Student: The target is a DUF2241 domain-containing protein: MNGETDLQTLLEKMEPELQMGEFVFCTMAPEVASDPEAASKLCFSAIGQFIEPEGLTLILAKSEAETKRLDFAYPCRMITLKVHSSLEAVGFLAAVTDKLARRGISVNAISAYFHDHLFVPSERAEEAMNVLNDIVKGRA

The starting design is an 89-residue minibinder: SRERRAIIRLIDEIYNFVRSRGVLSPEELEELLNMLDFFYREMGMTAEKFARMLSKLRAMPDRELAQTLRLMIALYEAYRRRRRRRRRR

Folding the sequences together gives this model.
Amino acid sequence: MNGETDLQTLLEKMEPELQMGEFVFCTMAPEVASDPEAASKLCFSAIGQFIEPEGLTLILAKSEAETKRLDFAYPCRMITLKVHSSLEAVGFLAAVTDKLARRGISVNAISAYFHDHLFVPSERAEEAMNVLNDIVKGRA
Amino acid sequence: SRERRAIIRLIDEIYNFVRSRGVLSPEELEELLNMLDFFYREMGMTAEKFARMLSKLRAMPDRELAQTLRLMIALYEAYRRRRRRRRRR
């Protein structure tokens, strides 16, 4: 099914949901490509990955990064916007991230196939949820 | 050399193994060969390391094998591009 494209509908129906668990961002050197066991483990451990020339960006549970003794950055929580936004939608993420930016809240966003997911600093997660709920209620 | 011939045999063995499992397209199989050659020529992988790679791949069920190989190929592409950029500077 196609996702929603209407900005006002998306904002009113975004339905932000704070996910369980704490995550971090890691980068792995590309040399890991020569070790199938390591590559397999990374493939099945991360909730997100993005390949860059400098290495593989991974989004991992913080506990897993600590257990594996990986260098990591940006301890964060994930907020899923439950509305099914179209990949072709214009302005939805921009409007949402602008409101968070005006409050000084860092956001890393992933526009996945069905939903947008926001990663915000762990210590700002409750505040971020309040901002998003205000948008839904028409107060922001 | 004896080492070189062992590496060539192991690369061929990895390729044939993966091909026999039917988990990669013909295009992906060509990328697999390119990646294995890069490991030998650019990363200096030894025959021992290729043998370990084959052993680990043989232990994987089809879904894990396919996903792992695709990730490995994607990482190799990123690594190759990074090395070319550094040489141009």

How does it sit?

Tutor: All structures and binding outcomes here are computed, not measured. The binder's fourth helix supplies most of the interface. Its Leu71, Met72 and Leu75 cover a nonpolar patch formed by target Ala33, Pro36, Ala39, Cys43 and Leu56. On either side, binder Glu64 and Tyr79 hydrogen-bond to target Ser40 and Glu31, respectively. Helices 2 and 3 meet the target between Glu31 and Glu37. This design is our first reference.

Student: Binder Met53 touches target Ser34 and Pro36, Ala74 grazes target Ile51, and Tyr79 meets target Pro30 and Glu31. Does M53Y/A74Q/Y79K leave affinity intact?

Tutor: No, predicted affinity drops, so the reference stays. The mutant has no reliable placement on the target, which leaves its contacts unknown and the responsible change unclear.

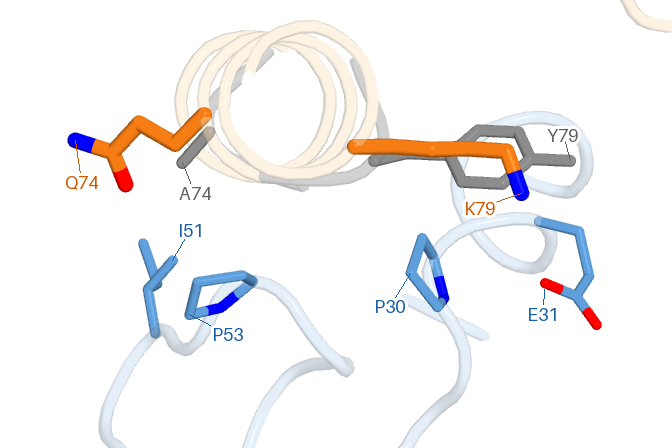
Y79K and A74Q near target Pro30, Glu31 and Ile51, with old side chains gray, new ones orange and target residues blue. The close-ups each come from a single predicted structure, whose polar contacts are dashed; only those that persist from model to model count as bonds in the text.

Student: Binder Met72 rests on target Ala33 and Pro36, while Arg85 has no lasting contact. Suppose M72W/R85Y were introduced. What would happen?

Tutor: Binding would be expected to weaken. The new contacts are uncertain, but tryptophan's rigid rings may not fit where flexible methionine does.

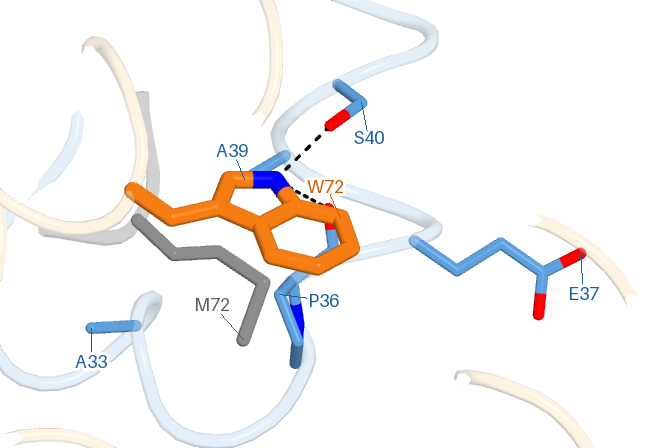
M72W beside target Ala33, Pro36 and Ala39.

Student: Binder Phe39 covers target Ala33 and Ser34, Glu64 bonds to target Ser40, and Gln67 meets target Phe44. Which way does binding move with F39M/E64M/Q67I?

Tutor: Downward in the prediction, with no dependable pose. Methionine cannot replace the glutamate's hydrogen bond, though either other change could matter as much.

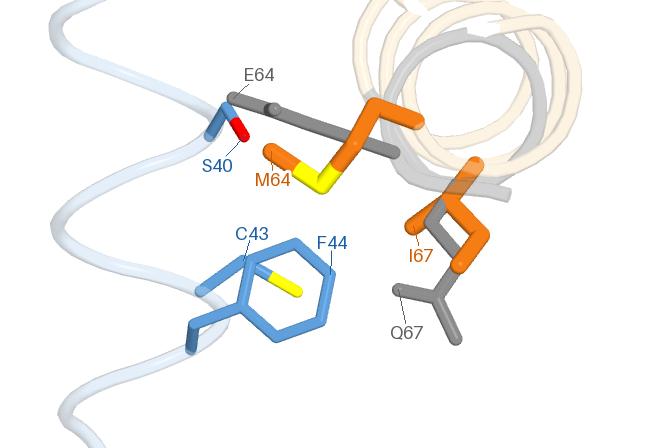
E64M and Q67I near target Ser40, Cys43 and Phe44.

Student: How would you describe the impact of Q67P/Y79F, replacing the glutamine against target Phe44 and the tyrosine bonded to target Glu31?

Tutor: Positive, as modelled, and this becomes the reference. Binder Pro67 still meets target Phe44. Phe79, lacking the hydroxyl, leaves target Glu31 and lies against Pro30, Pro53 and Gly55. Binder Lys56 loses its salt bridge to target Glu37. The new ring packing may help, but proline could also contribute, since it is often tolerated near a helix's start.

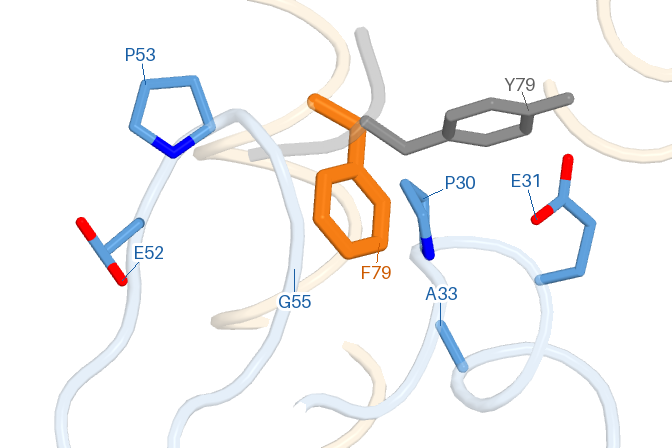
Y79F among target Pro30, Glu31, Pro53 and Gly55.

Student: Binder Leu71 touches target Ala39, Cys43 and Leu56, and Ala78 skims target Ile51 through Pro53. Does affinity survive L71K/A78V/F79L, which also replaces that new ring?

Tutor: No, computed affinity falls sharply. No trustworthy pose emerges, but putting a charged lysine into a nonpolar patch is a plausible cost.

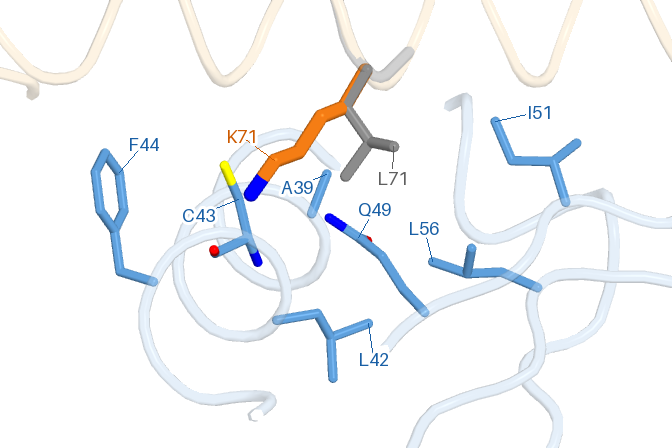
L71K laid onto the reference pose, near target Ala39, Cys43 and Leu56.

Student: Binder Met43 lies against target Glu31, and Ala78 only brushes the target. What if we introduce M43R/A78Y?

Tutor: Predicted binding weakens. Arginine beside a glutamate sounds attractive, but there is no settled pose to support a salt bridge. Tyrosine may be too bulky at 78.

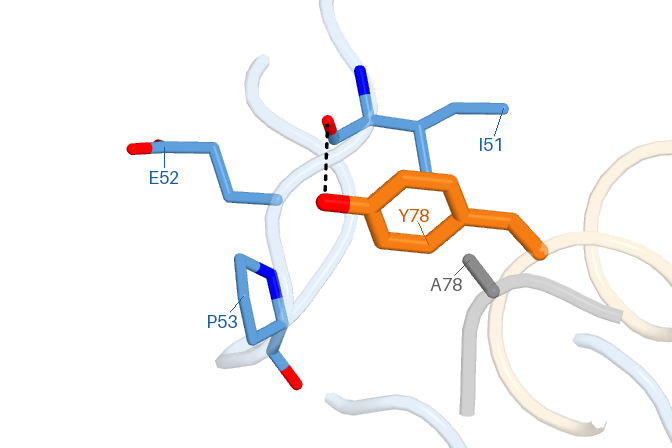
A78Y beside target Ile51, Glu52 and Pro53.

Student: Binder Leu75 sits against target Ala33, Ile51 and Leu56, a turn from the lightly touching Ala78. Where does binding go with L75Y/A78Y?

Tutor: Steeply downward, by prediction. The geometry is unresolved, although two large rings on one helix face could hold it away from the target.

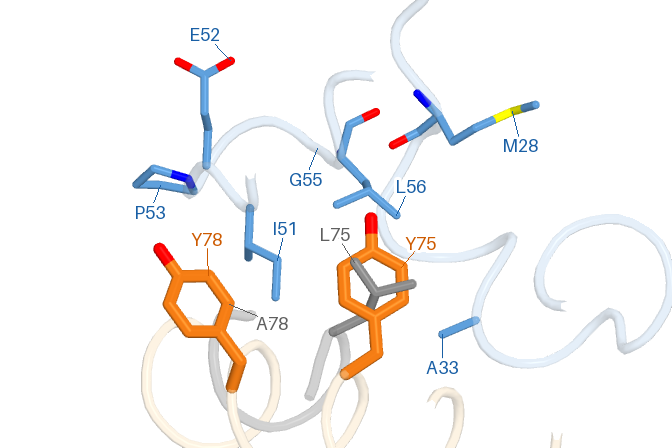
L75Y and A78Y near target Ala33, Ile51, Pro53 and Leu56.

Student: Binder Met45 touches target Ser34, Leu57 touches target Pro36, and Phe79 spans target Pro30, Pro53 and Gly55. What is the impact of M45V/L57E/F79Q?

Tutor: Strongly negative in the model, with no clear placement. A charge against target Pro36 may be costly, but all three changes alter nonpolar contacts.

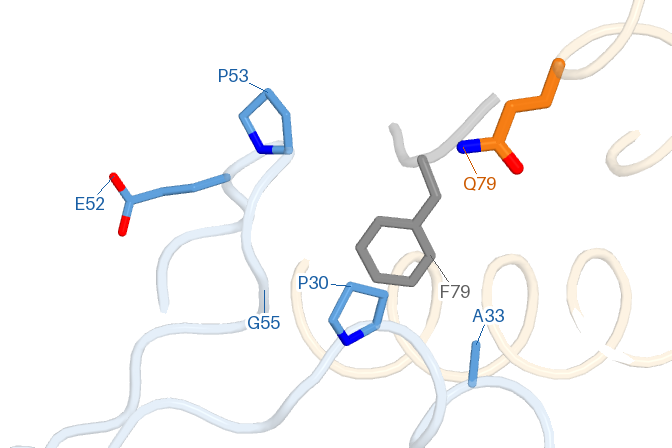
F79Q laid onto the reference pose, near target Pro30, Pro53 and Gly55.

Student: Binder Arg82 touches target Pro53 and forms a salt bridge with Glu54. Is affinity preserved by L57M/L75F/R82Q, which also replaces the leucines on target Pro36 and Leu56?

Tutor: No, predicted affinity drops heavily, and the contacts cannot be assigned. A second ring at 75 again suggests crowding, though glutamine also gives up the salt bridge.

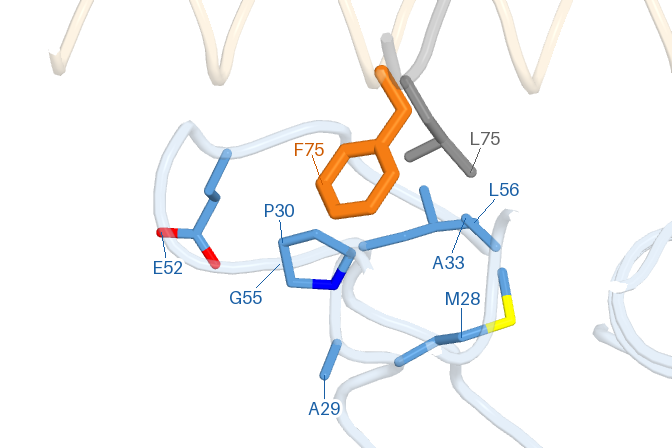
L75F among target Met28, Ala33 and Leu56.

Student: Binder Lys56 pairs with target Asp35 and, like Leu57, touches target Pro36. Suppose we make K56F/L57W?

Tutor: Binding would be expected to weaken greatly. No reliable structure shows why, but the mutant removes a positive charge beside acidic target residues and adds considerable bulk.

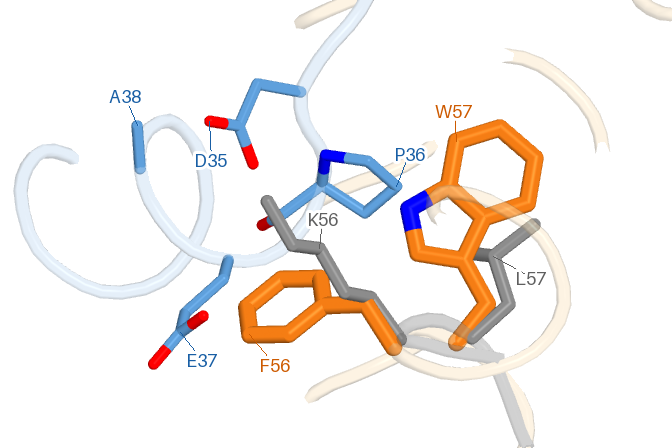
K56F and L57W laid onto the reference pose, near target Asp35, Pro36 and Glu37.

Student: Binder Glu64 bonds to target Ser40, and Leu71 reaches target Ala39, Cys43 and Leu56. Which direction does E64N/L71V take binding?

Tutor: Far downward, as computed. The pose is uncertain, but both side chains are shorter and may fall short of their partners.

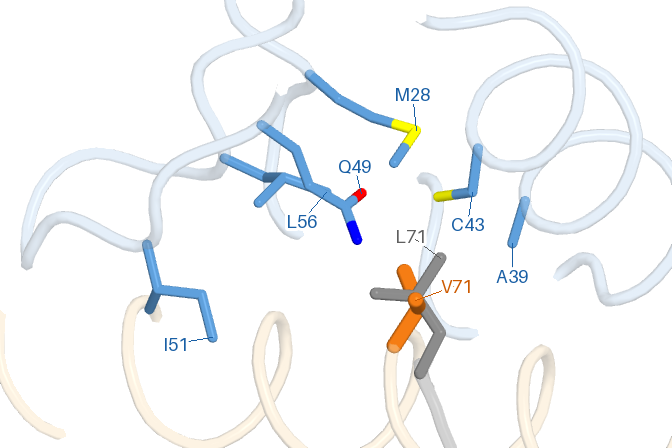
L71V facing target Ala39, Cys43 and Leu56.

Student: Binder Arg63 grazes target Phe44. How would you judge K56L/R63I/L71Y, which also replaces the lysine paired with target Asp35 and the leucine on target Cys43?

Tutor: Negative for predicted binding, without a well-defined complex. Losing the salt bridge or burying tyrosine's hydroxyl could each be responsible.

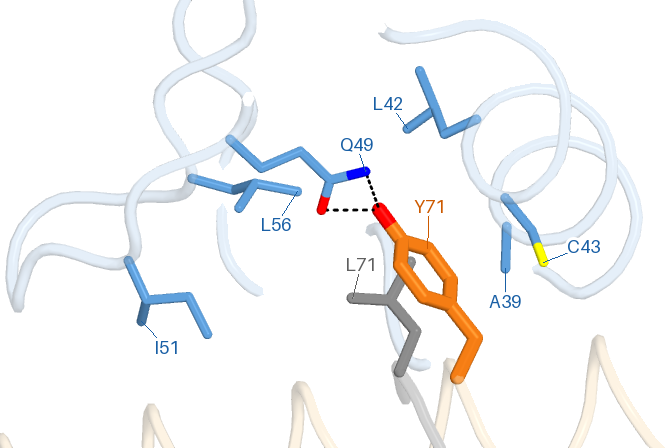
L71Y near target Ala39, Leu42, Cys43 and Leu56.

Student: F39Y/K56D/L71I alters those same binder residues, Lys56 and Leu71, plus the ring over target Ala33 and Ser34. Does affinity hold?

Tutor: No, modelled affinity declines. The placement is unreliable, but aspartate at 56 could be repelled by target Asp35 and Glu37.

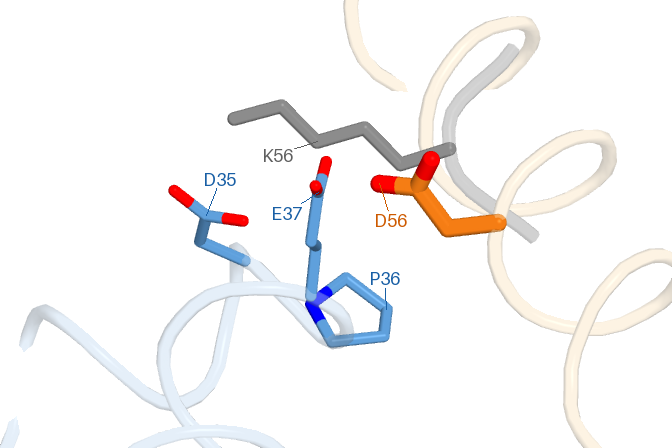
K56D beside target Asp35, Pro36 and Glu37.

Student: Binder Met60 touches target Pro36 and Ser40, Glu64 bonds to that serine, and Leu75 covers target Ala33, Ile51 and Leu56. What would M60F/E64P/L75G do?

Tutor: It is predicted to weaken binding severely, leaving no convincing pose. Glycine removes a central side chain and tends to destabilize helices, which may compound the lost hydrogen bond.

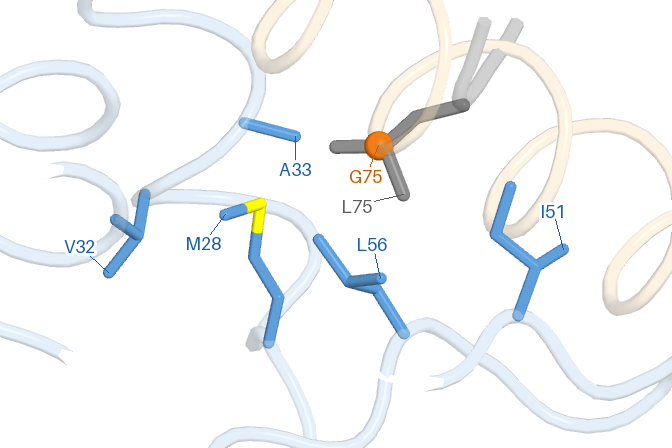
L75G opposite target Ala33, Ile51 and Leu56.

Student: Binder Arg63 brushes target Phe44, Leu71 meets target Ala39, Cys43 and Leu56, and Phe79 meets target Pro30, Pro53 and Gly55. Which way does binding move with R63E/L71F/F79E?

Tutor: Upward in the prediction, making this the reference. Binder Phe71 keeps leucine's partners and adds target Leu42 and Leu58. Glu63 still only brushes target Phe44, and Glu79 retains just target Pro30. Binder Met72, Leu75 and Ala78 gain target Ala39, Met28 and Gly55, respectively, while Arg82 loses its contacts, salt bridge included. Fuller packing by Phe71 plausibly outweighs the losses, though no mutant isolates it.

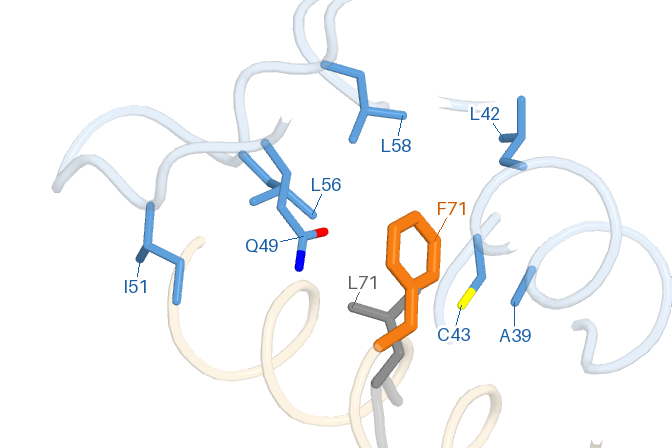
L71F among target Ala39, Leu42, Cys43, Leu56 and Leu58.

Student: Binder Glu63 and Pro67 lie by target Phe44, and Leu75 now touches target Met28, Val32, Ala33 and Leu56. How would you describe the effect of E63D/P67E/L75N?

Tutor: Negative, as computed, so the reference stays. Binder Asp63 makes no lasting contact, Glu67 keeps target Phe44, and Asn75 loses target Val32. Binder Phe71 and Met72 gain target Met28 and Ser34, but Phe39 loses target Ala33, Met45 loses target Ser34, and Arg85 loses a salt bridge to target Glu54. A polar amide probably suits the greasy surface at 75 poorly.

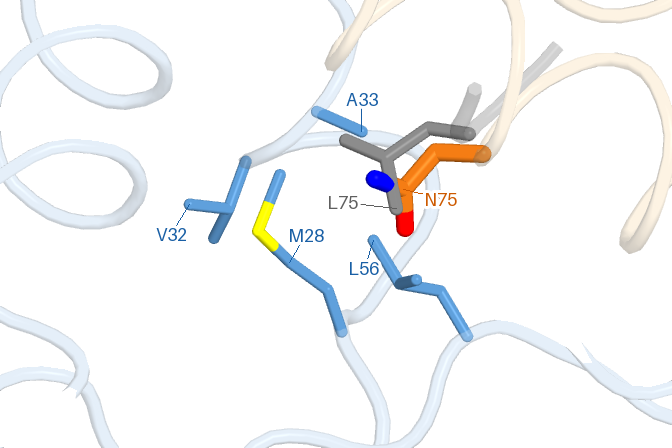
L75N near target Met28, Val32, Ala33 and Leu56.

Student: Around that same binder Leu75, Ala74 touches target Ile51 and Ala78 touches target Gly55. Does A74I/L75I/A78I leave affinity unchanged?

Tutor: No, predicted affinity actually rises greatly, and these changes are kept. Binder Ile74 meets target Ile51 and Leu56, Ile75 adds target Pro30 to leucine's partners, and Ile78 covers target Ile51, Gly55 and Leu56. Binder Phe71 gains target Met28, and Arg82 touches target Glu54, although Arg85's salt bridge goes. The isoleucines seem to fill the space around target Leu56 together, so none gets sole credit.

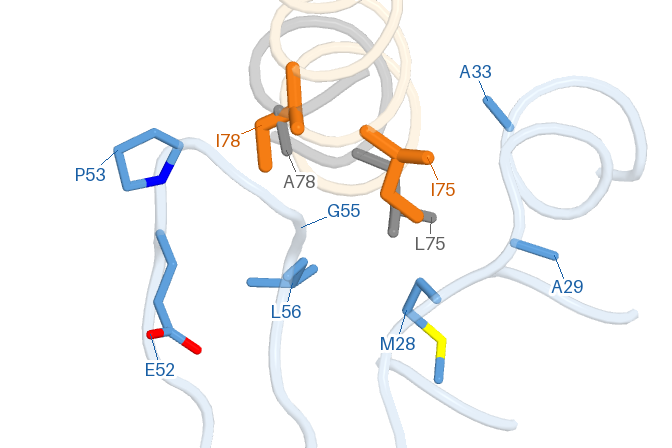
L75I and A78I near target Met28, Ala33, Gly55 and Leu56.

Student: Which design comes out best overall?

Tutor: That one, predicted to bind far better than the start, with a confidently modelled interface. It carries R63E/Q67P/L71F/A74I/L75I/A78I/Y79E: SRERRAIIRLIDEIYNFVRSRGVLSPEELEELLNMLDFFYREMGMTAEKFARMLSKLRAMPDEELAPTLRFMIIIYEIERRRRRRRRRR

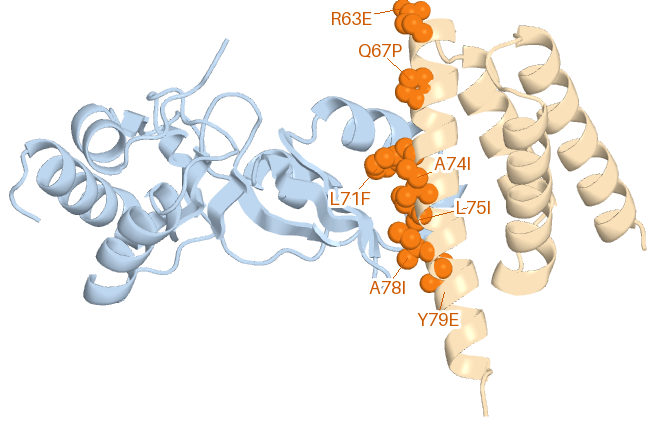
The final complex, with the target pale blue, the binder pale orange and side chains that differ from the start as orange spheres.

Student: What does this target want from a binder?

Tutor: The predictions favor a closely fitted nonpolar face on helix 4, centered on target Leu56. They favor phenylalanine at binder position 71, reaching target Leu42 and Leu58, and isoleucines at 74, 75 and 78. Around that core, the best design retains binder Phe39, Met53, Leu57, Met60 and Met72 over target Ala33, Ser34 and Pro36. Binder Lys56 pairs with target Asp35, and Thr68 hydrogen-bonds to target Ser40. Position 79 has no simple rule, since both phenylalanine and glutamate appear in improved mutants.

Because changes always come in groups, the cautions are inferences. The predictions disfavor lysine, tyrosine, valine or isoleucine at 71, and rings, glycine or asparagine at 75. They also argue against tyrosine at 78, charge or great bulk at 57, and giving up the positive charge at 56.